Editing an antibody against a Bacteroidaceae antitoxin

The antibody covers a patch of the target made up of a helix, the loop leading into it, and an acidic turn between two strands. The target is a ribbon-helix-helix domain protein from Bacteroidaceae, the antitoxin component of a toxin-antitoxin system, and the binder is an antibody Fv. All structures and binding changes described here are a computer model's predictions rather than observations.

Target sequence: MAKIIEYKTLKKRIVRAISKGNHSTKYIIEAVECELQYRDFCRAIAELQCEGIVSYSDELEGYYLTK

Starting antibody: VH: EVQLVESGGGLVQPGGSLRLSCAASGFRVSKSRFTWVRQAPGKGLEWVSYISGRRSTTYYADSVKGRFTISRDNSKNTLYLQMNSLRAEDTAVYYCARTPSFGPLFFNAVWGQGTLVTVSS VL: DIQMTQSPSSLSASVGDRVTITCQASQDRNYILNWYQQKPGKAPKLLIYDIEKLQTGVPSRFSGSGSGTDFTFTISSLQPEDIATYYCQQEYLNSQTFGQGTKVEIK

Computed backbone of the complex, before any changes:
Amino acid sequence: MAKIIEYKTLKKRIVRAISKGNHSTKYIIEAVECELQYRDFCRAIAELQCEGIVSYSDELEGYYLTK
Amino acid sequence: EVQLVESGGGLVQPGGSLRLSCAASGFRVSKSRFTWVRQAPGKGLEWVSYISGRRSTTYYADSVKGRFTISRDNSKNTLYLQMNSLRAEDTAVYYCARTPSFGPLFFNAVWGQGTLVTVSS
Amino acid sequence: DIQMTQSPSSLSASVGDRVTITCQASQDRNYILNWYQQKPGKAPKLLIYDIEKLQTGVPSRFSGSGSGTDFTFTISSLQPEDIATYYCQQEYLNSQTFGQGTKVEIK
């Protein structure tokens, strides 16, 4: 029974997962439960980066809240 | 000007070892993600290994796990593939390829020319 | 494991023909999907990334589309320099799988 998250909700859940300490792609996807929406995740996280909400740390290889 | 050059291929007996090099120019290896892909003679492309950016997290295809090790040396701007316990089915042209480190999308944008490894008695 | 099946395995077409290659994933996990061209004796070259996006410097006659498990690569008007083998490639959480390739020839 695959569960598909509506895209606006997906973006909100990604931010929430990061705020709770999930930083790697794998851990964020697990926390959000979007394992069947990999490309949607990739689009959402890229948009959050462009919007200045999320930043990627190359040193830590993870996503963090910019603010 | 961005370039990858593989070297270190050759003839090796089954059970032997070989280290491949992938020298980078025009960019720093520490800021990119890299992939080794191989192609057996007359066959298609097969993913072998991947190394992430600065943390150097490594990933391997099941067919090479425990035998192959991907690494990098930032001071030499070079990637390596250490191949141990080689088998005849490891005979292939080995390519290295680069994905930019930023962003979530994965694609092999820059490729080297390849180096031939032949595993034969 | 995820398998990527290309169709056809080979084709022969005339200059100016529309060429279509398909790639089918054995599962639907909303994959990242890329297309590569490999000319004889050369390294692969990225043409299309993220299903539909054209890599810099790649002619506009090349395009990609698809969703779910079914992906399509199209050459709108085949040129002599397009003789090559074409590969699809999926990515999921740092693992990659290539299709078996489609050889394109001019008849």

Antibody residues carry HC or LC, for heavy or light chain, and are numbered sequentially along each chain. Residues without a prefix belong to the target. At the start, the light chain gathers around Y38 and R39, CDR-H3 rests on the helix at C42, I45 and A46, and CDR-H2 meets the turn from D58 to E61. Each step edits the parent sequence, meaning the best design so far, and is judged against it.

The first step makes HC G103A and HC P104S in CDR-H3. The glycine only grazes Y63, while the proline packs against C42, I45 and A46. The pair is predicted to weaken binding, so the parent stays. The alanine finds no stable contact, the serine hydrogen-bonds to the C42 backbone, and HC R54 loses its salt bridge to D58. In this pose, a polar contact seems poor payment for the proline's nonpolar packing.

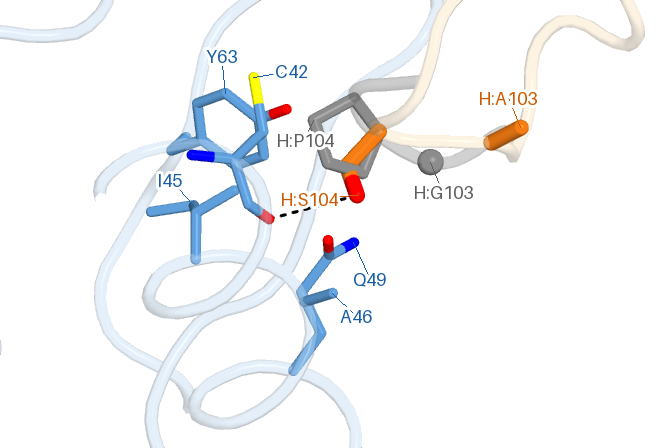
HC G103A and HC P104S near C42, I45, A46 and Y63, with old side chains gray, new ones orange and target residues blue. The close-ups each come from a single predicted structure, whose polar contacts are dashed; a bond that most other predictions lack is treated as absent in the text.

Step 2 combines LC D28V in CDR-L1 with LC N94F in CDR-L3, where the old residues brush L36 and Y38, respectively. The result is inferior by the score. Both new side chains remain peripheral, and although LC Y92 gains packing on E35, LC R29 loses its backbone hydrogen bond to Y38. The added hydrophobic surface probably buries too little to offset that loss.

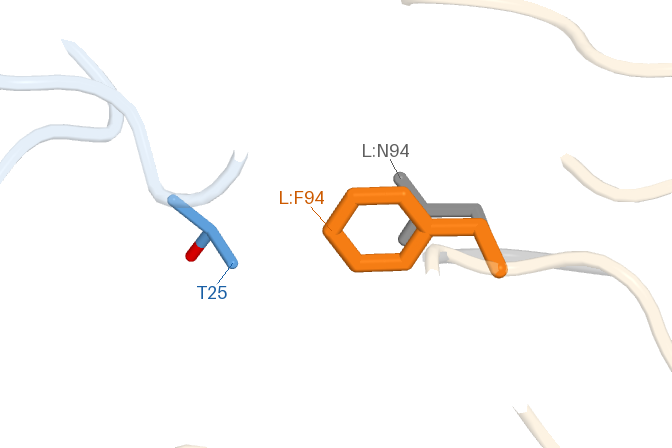
LC N94F beside T25.

Step 3 tries LC R29L and LC E52D. The arginine has that backbone-to-backbone bond with Y38, and the glutamate, in CDR-L2, lies at the edge of R39. These edits are expected to hurt. The leucine only skims E35 through Y38, the shorter aspartate loses touch with the target, and LC K53 ends up near R39. The missing bond and the neighboring positive charges could both contribute.

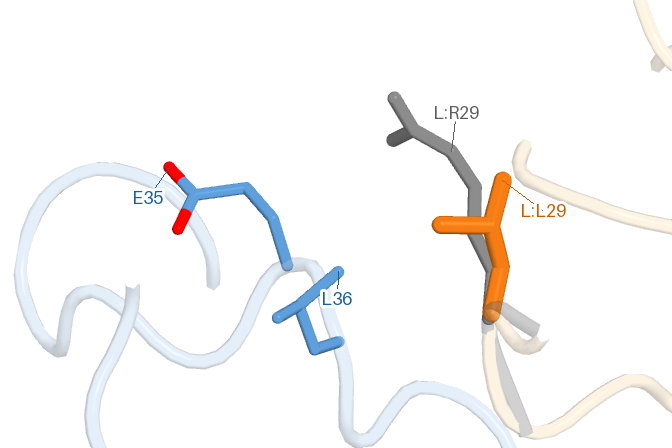
LC R29L with E35 and L36.

In step 4, LC N30R accompanies LC Y92D. The asparagine packs on Q37 and R39 and hydrogen-bonds to the backbone of R39 and D40. The tyrosine packs on Y38 and bonds to the E35 backbone. Binding is predicted to diminish sharply. The model cannot place this variant with confidence, so its contacts are unknown. Plausibly, two well-fitted residues are lost at once, while each new charge is put near a like one on the target.

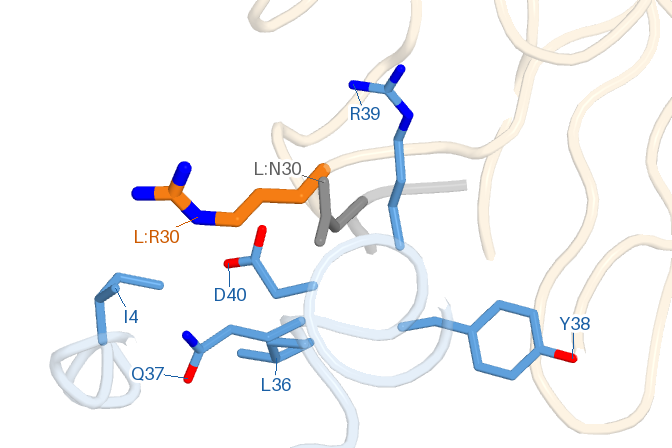
LC N30R with the target stretch from L36 to D40.

Step 5 brings together LC R29I, LC Y31L and LC E52D, replacing the arginine whose backbone bonds to Y38 and two residues on the fringe of R39. The combination is predicted to be harmful. The isoleucine packs on L36 without making the Y38 bond, the leucine remains marginal, and the aspartate has no lasting contact. LC K53 again approaches R39, so the likely costs resemble those of step 3.

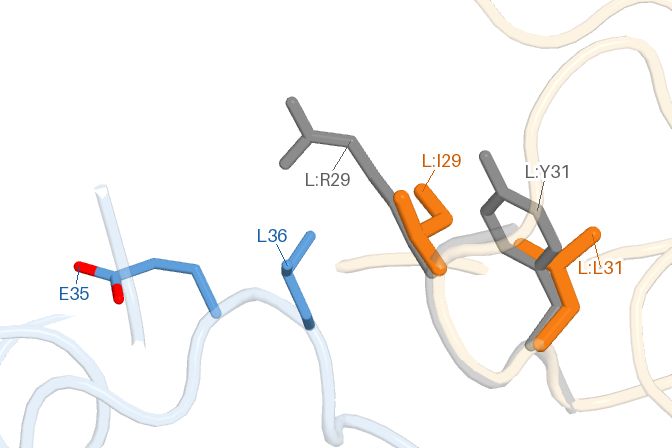
LC R29I and LC Y31L, shown with E35 and L36.

Step 6 pairs HC S30P, at a CDR-H1 position with no steady hold on the target, with LC R29E, which reverses the charge of the residue bonded to Y38. This variant scores as inferior to the parent. The proline makes no contact, the glutamate leans on L36, and both the Y38 bond and the salt bridge from HC R54 to D58 disappear. Although the Y38 bond uses main-chain atoms, the side chain may help set the loop shape that allows it.

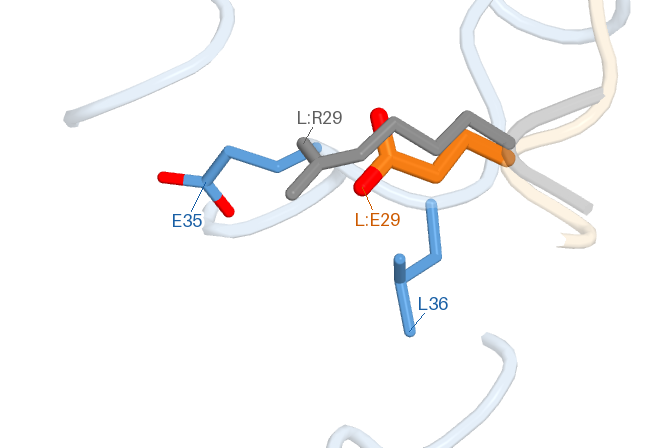
LC R29E next to E35 and L36.

Step 7 makes LC R29Y and LC N30V, changing neighbors that together hydrogen-bond to the backbone from Y38 to D40. The edits are expected to hurt badly, and no reliable bound structure emerges. Valine cannot form asparagine's side-chain hydrogen bonds, which is a possible cause, but the two edits cannot be separated.

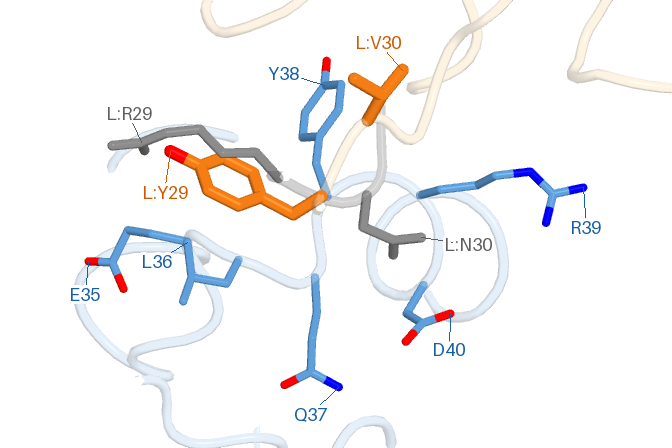
LC R29Y and LC N30V laid onto the parent's pose, beside E35 through D40.

Step 8 adds HC S101N to HC G103A and HC P104S. The original serine has no stable contact, the glycine grazes Y63, and the proline sits on the helix. The trio is predicted to weaken binding. The asparagine hydrogen-bonds to D58, the alanine packs on Y56 and Y63 with a backbone bond to Y63, and the new serine packs and bonds at C42. These gains apparently fail to cover the lost packing on I45 and A46 and the lost salt bridge from HC R54 to D58.

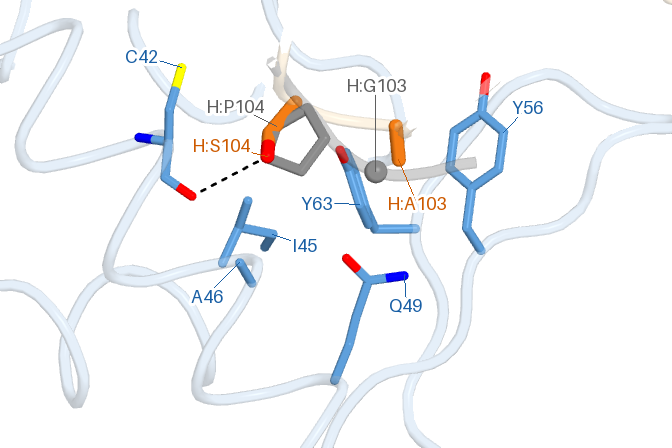
HC G103A and HC P104S among C42, I45, A46, Y56 and Y63.

Step 9 consists of HC R33K, HC S101N and LC Y31L. Neither heavy-chain residue engages the target consistently, and the tyrosine just reaches R39. The set is predicted to diminish binding. The lysine and leucine add nothing, yet the asparagine bonds to D58, HC T57 to E61 and the HC P104 backbone to Y38, while HC L105 packs on C42. The contacts do not explain this outcome.

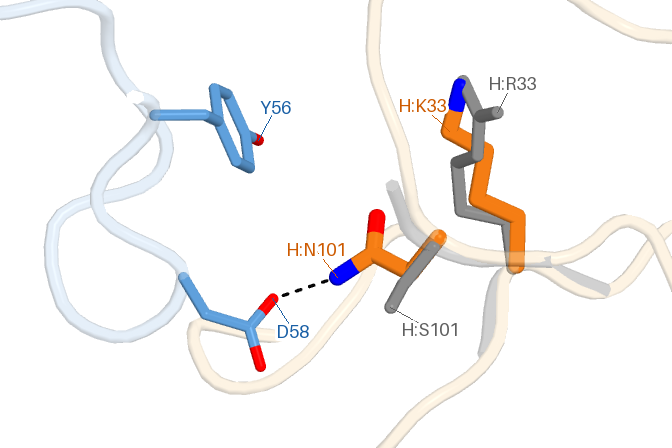
HC R33K and HC S101N with Y56 and D58.

Step 10 makes HC L105I and LC E91Q. The leucine has only glancing contact with C42, and the glutamate both packs on and hydrogen-bonds to Y38. The pair is predicted to strengthen binding and enters the parent sequence. The isoleucine packs on C42, and the glutamine keeps the Y38 bond. HC P104 gains packing on F41 and a backbone bond to Y38, and LC E52 forms a salt bridge with R39. A snugger fit on the helix may help, as may a neutral amide that is cheaper to bury than a carboxylate.

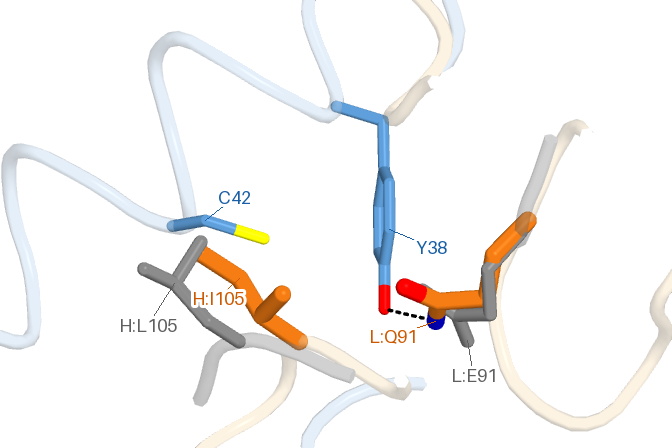
HC L105I and LC E91Q with C42 and Y38.

Step 11 tests HC R54K, LC D50M and LC I51L. In the new parent, the arginine forms salt bridges with D58 and E59, the aspartate forms one with R39, and the isoleucine packs on R39. The variant is far inferior by the score. The lysine keeps E59 but lets go of D58, the leucine still packs on R39, and the methionine lies against C42 and R43. Since LC E52 also loses its salt bridge, R39 is stripped of both acidic partners, a likely source of the penalty.

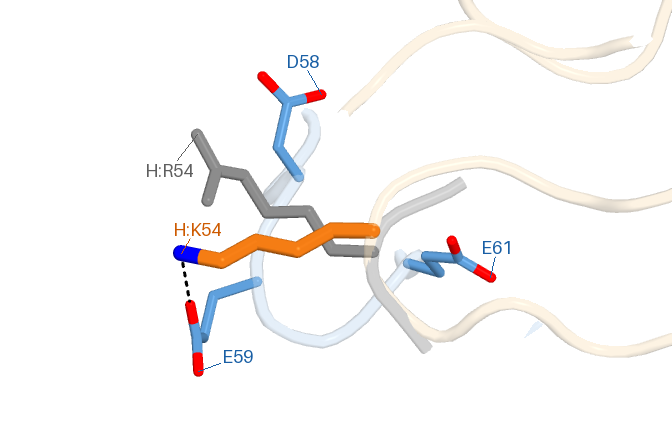
HC R54K facing D58, E59 and E61.

Step 12 combines HC R54I with LC N94Y. The arginine packs and pairs with D58 and E59 and bonds through its backbone to E61, while the asparagine has no steady contact. The edits are predicted to boost binding, and both are carried forward. The isoleucine retains the packing and the E61 bond, and the tyrosine lightly touches T25. The salt bridges thus appear dispensable, perhaps because water competes for them, though the contacts do not reveal which edit brings the gain.

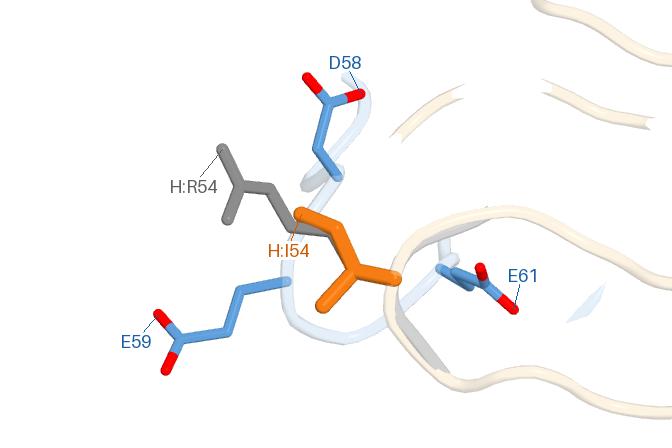
HC R54I facing D58, E59 and E61.

Step 13 applies LC R29I and LC Y31L to this parent, in which the arginine packs on L36 and bonds to Y38, and the tyrosine skims R39. They are expected to hurt. The isoleucine preserves only the L36 packing, the leucine stays marginal, and LC L93 loses packing on T25. With LC E52 untouched this time, suspicion falls more firmly on the CDR-L1 edits and the missing Y38 bond.

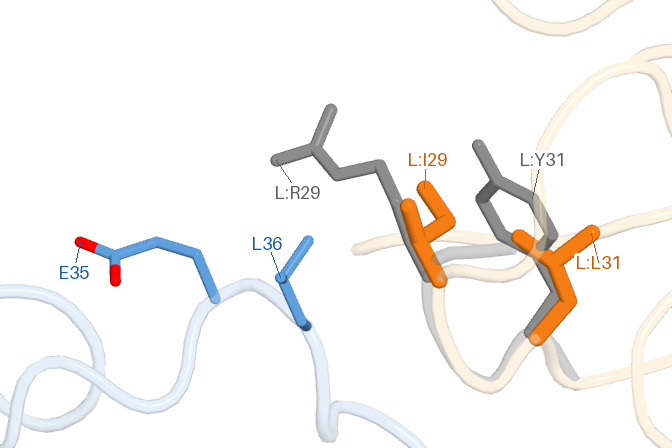
LC R29I and LC Y31L in the updated parent, with E35 and L36.

Step 14 makes LC N30S and LC Q91M. The asparagine holds Q37, R39 and D40, and the glutamine hydrogen-bonds to Y38. The pair is predicted to be very harmful. The serine keeps its bonds to the R39 backbone but loses the D40 bond and the packing on R39, and the methionine hardly meets Y38. Serine is probably too short, and methionine lacks the polar amide, so either could account for the drop.

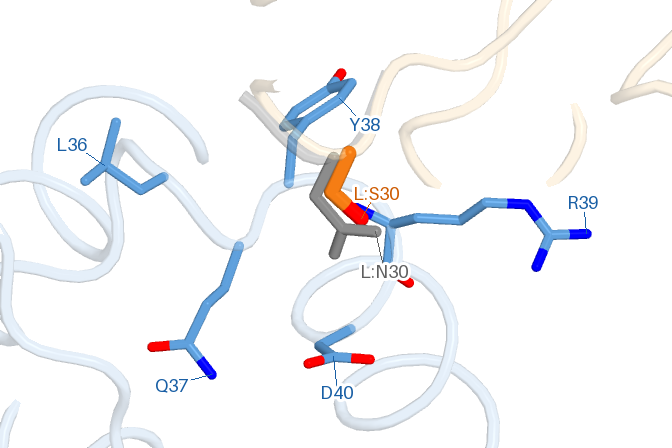
LC N30S along L36 through D40.

Step 15 joins HC T57N with HC G103A and HC P104S. The threonine brushes E61 and the glycine Y63, while the proline now packs on F41, C42 and I45 and bonds through its backbone to Y38. This variant is superior by the score and becomes the parent sequence. The asparagine stays peripheral, but the alanine and HC F102 pack on A46, and HC R33 hydrogen-bonds to Y56. The serine packs on T25, hydrogen-bonds to T25 and Y63, and makes backbone bonds to Y38 and Y63.

The same CDR-H3 pair was part of the losses in steps 1 and 8. Here the serine finds different partners, suggesting that the inherited edits, HC T57N, or both let the loop settle differently.

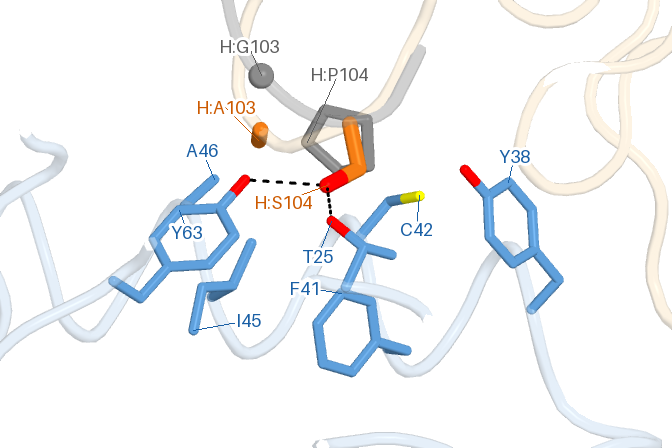
HC G103A and HC P104S with T25, Y38, C42, A46 and Y63.

Step 16 makes HC N57T, HC S104A and LC R29N. The asparagine grazes E61, the serine bonds to T25, Y38 and Y63, and the arginine's backbone bonds to Y38. Binding is predicted to weaken greatly, and the parent is kept. The alanine retains the backbone bonds and packs on C42, but has no hydroxyl for T25 and Y63. The threonine loses contact, LC N29 only brushes L36, CDR-H3 comes off A46, and HC R55 stops packing on E59. New light-chain bonds to Y38, R39 and R43 apparently cannot make up for these losses.

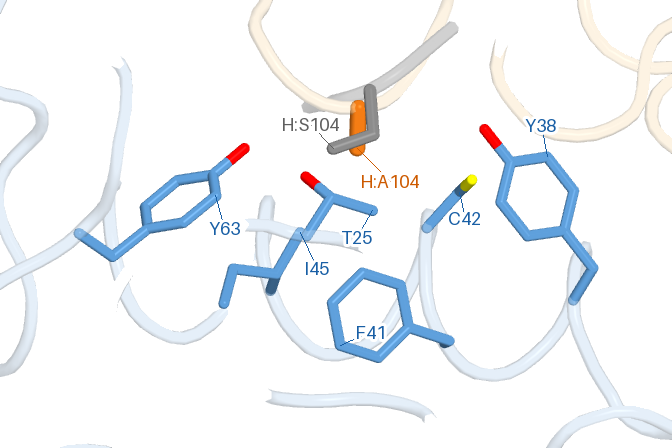
HC S104A with T25, Y38, C42 and Y63.

The best design overall comes from step 15. It carries HC R54I, HC T57N, HC G103A, HC P104S, HC L105I, LC E91Q and LC N94Y. It is predicted to bind much more strongly than the starting antibody, and its interface is modelled with confidence.

Final antibody: VH: EVQLVESGGGLVQPGGSLRLSCAASGFRVSKSRFTWVRQAPGKGLEWVSYISGIRSNTYYADSVKGRFTISRDNSKNTLYLQMNSLRAEDTAVYYCARTPSFASIFFNAVWGQGTLVTVSS VL: DIQMTQSPSSLSASVGDRVTITCQASQDRNYILNWYQQKPGKAPKLLIYDIEKLQTGVPSRFSGSGSGTDFTFTISSLQPEDIATYYCQQQYLYSQTFGQGTKVEIK

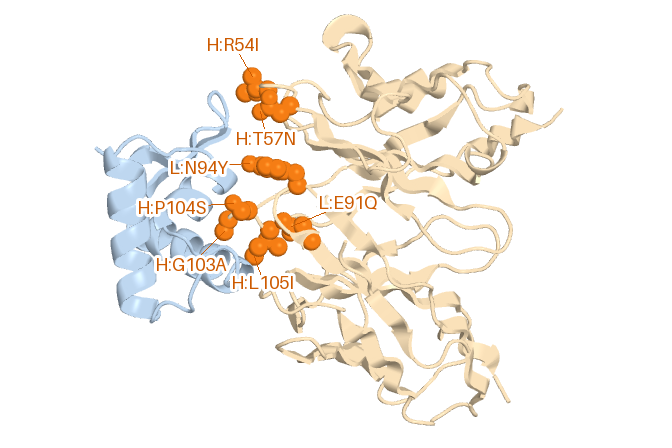
The final complex, with the target pale blue, the antibody pale orange and side chains that differ from the start as orange spheres.

The predictions favor a binder that grips the backbone from Y38 to D40, using LC R29 and the compact amide of LC N30. Around Y38, they favor a neutral hydrogen-bonding side chain at LC 91 and packing from LC I32, LC Y92 and LC L93. R39 is best met by the acids LC D50 and LC E52, with LC I51 alongside. On the helix, the preferred design puts nonpolar HC F102, HC A103 and HC I105 against A46 and C42, while a small hydroxyl at HC 104 reaches T25 and Y63, an arrangement favored only in the later background. At the acidic turn, hydrogen bonds from CDR-H2 to E61 persist, and a hydrophobic residue can serve at HC 54.

The predictions argue against replacing LC R29 or LC N30, removing the acids that face R39, or relying on hydrophobic swaps at the rim of CDR-L1. Because every step changes several residues, these preferences are inferences from combinations, and none is established for a single edit alone.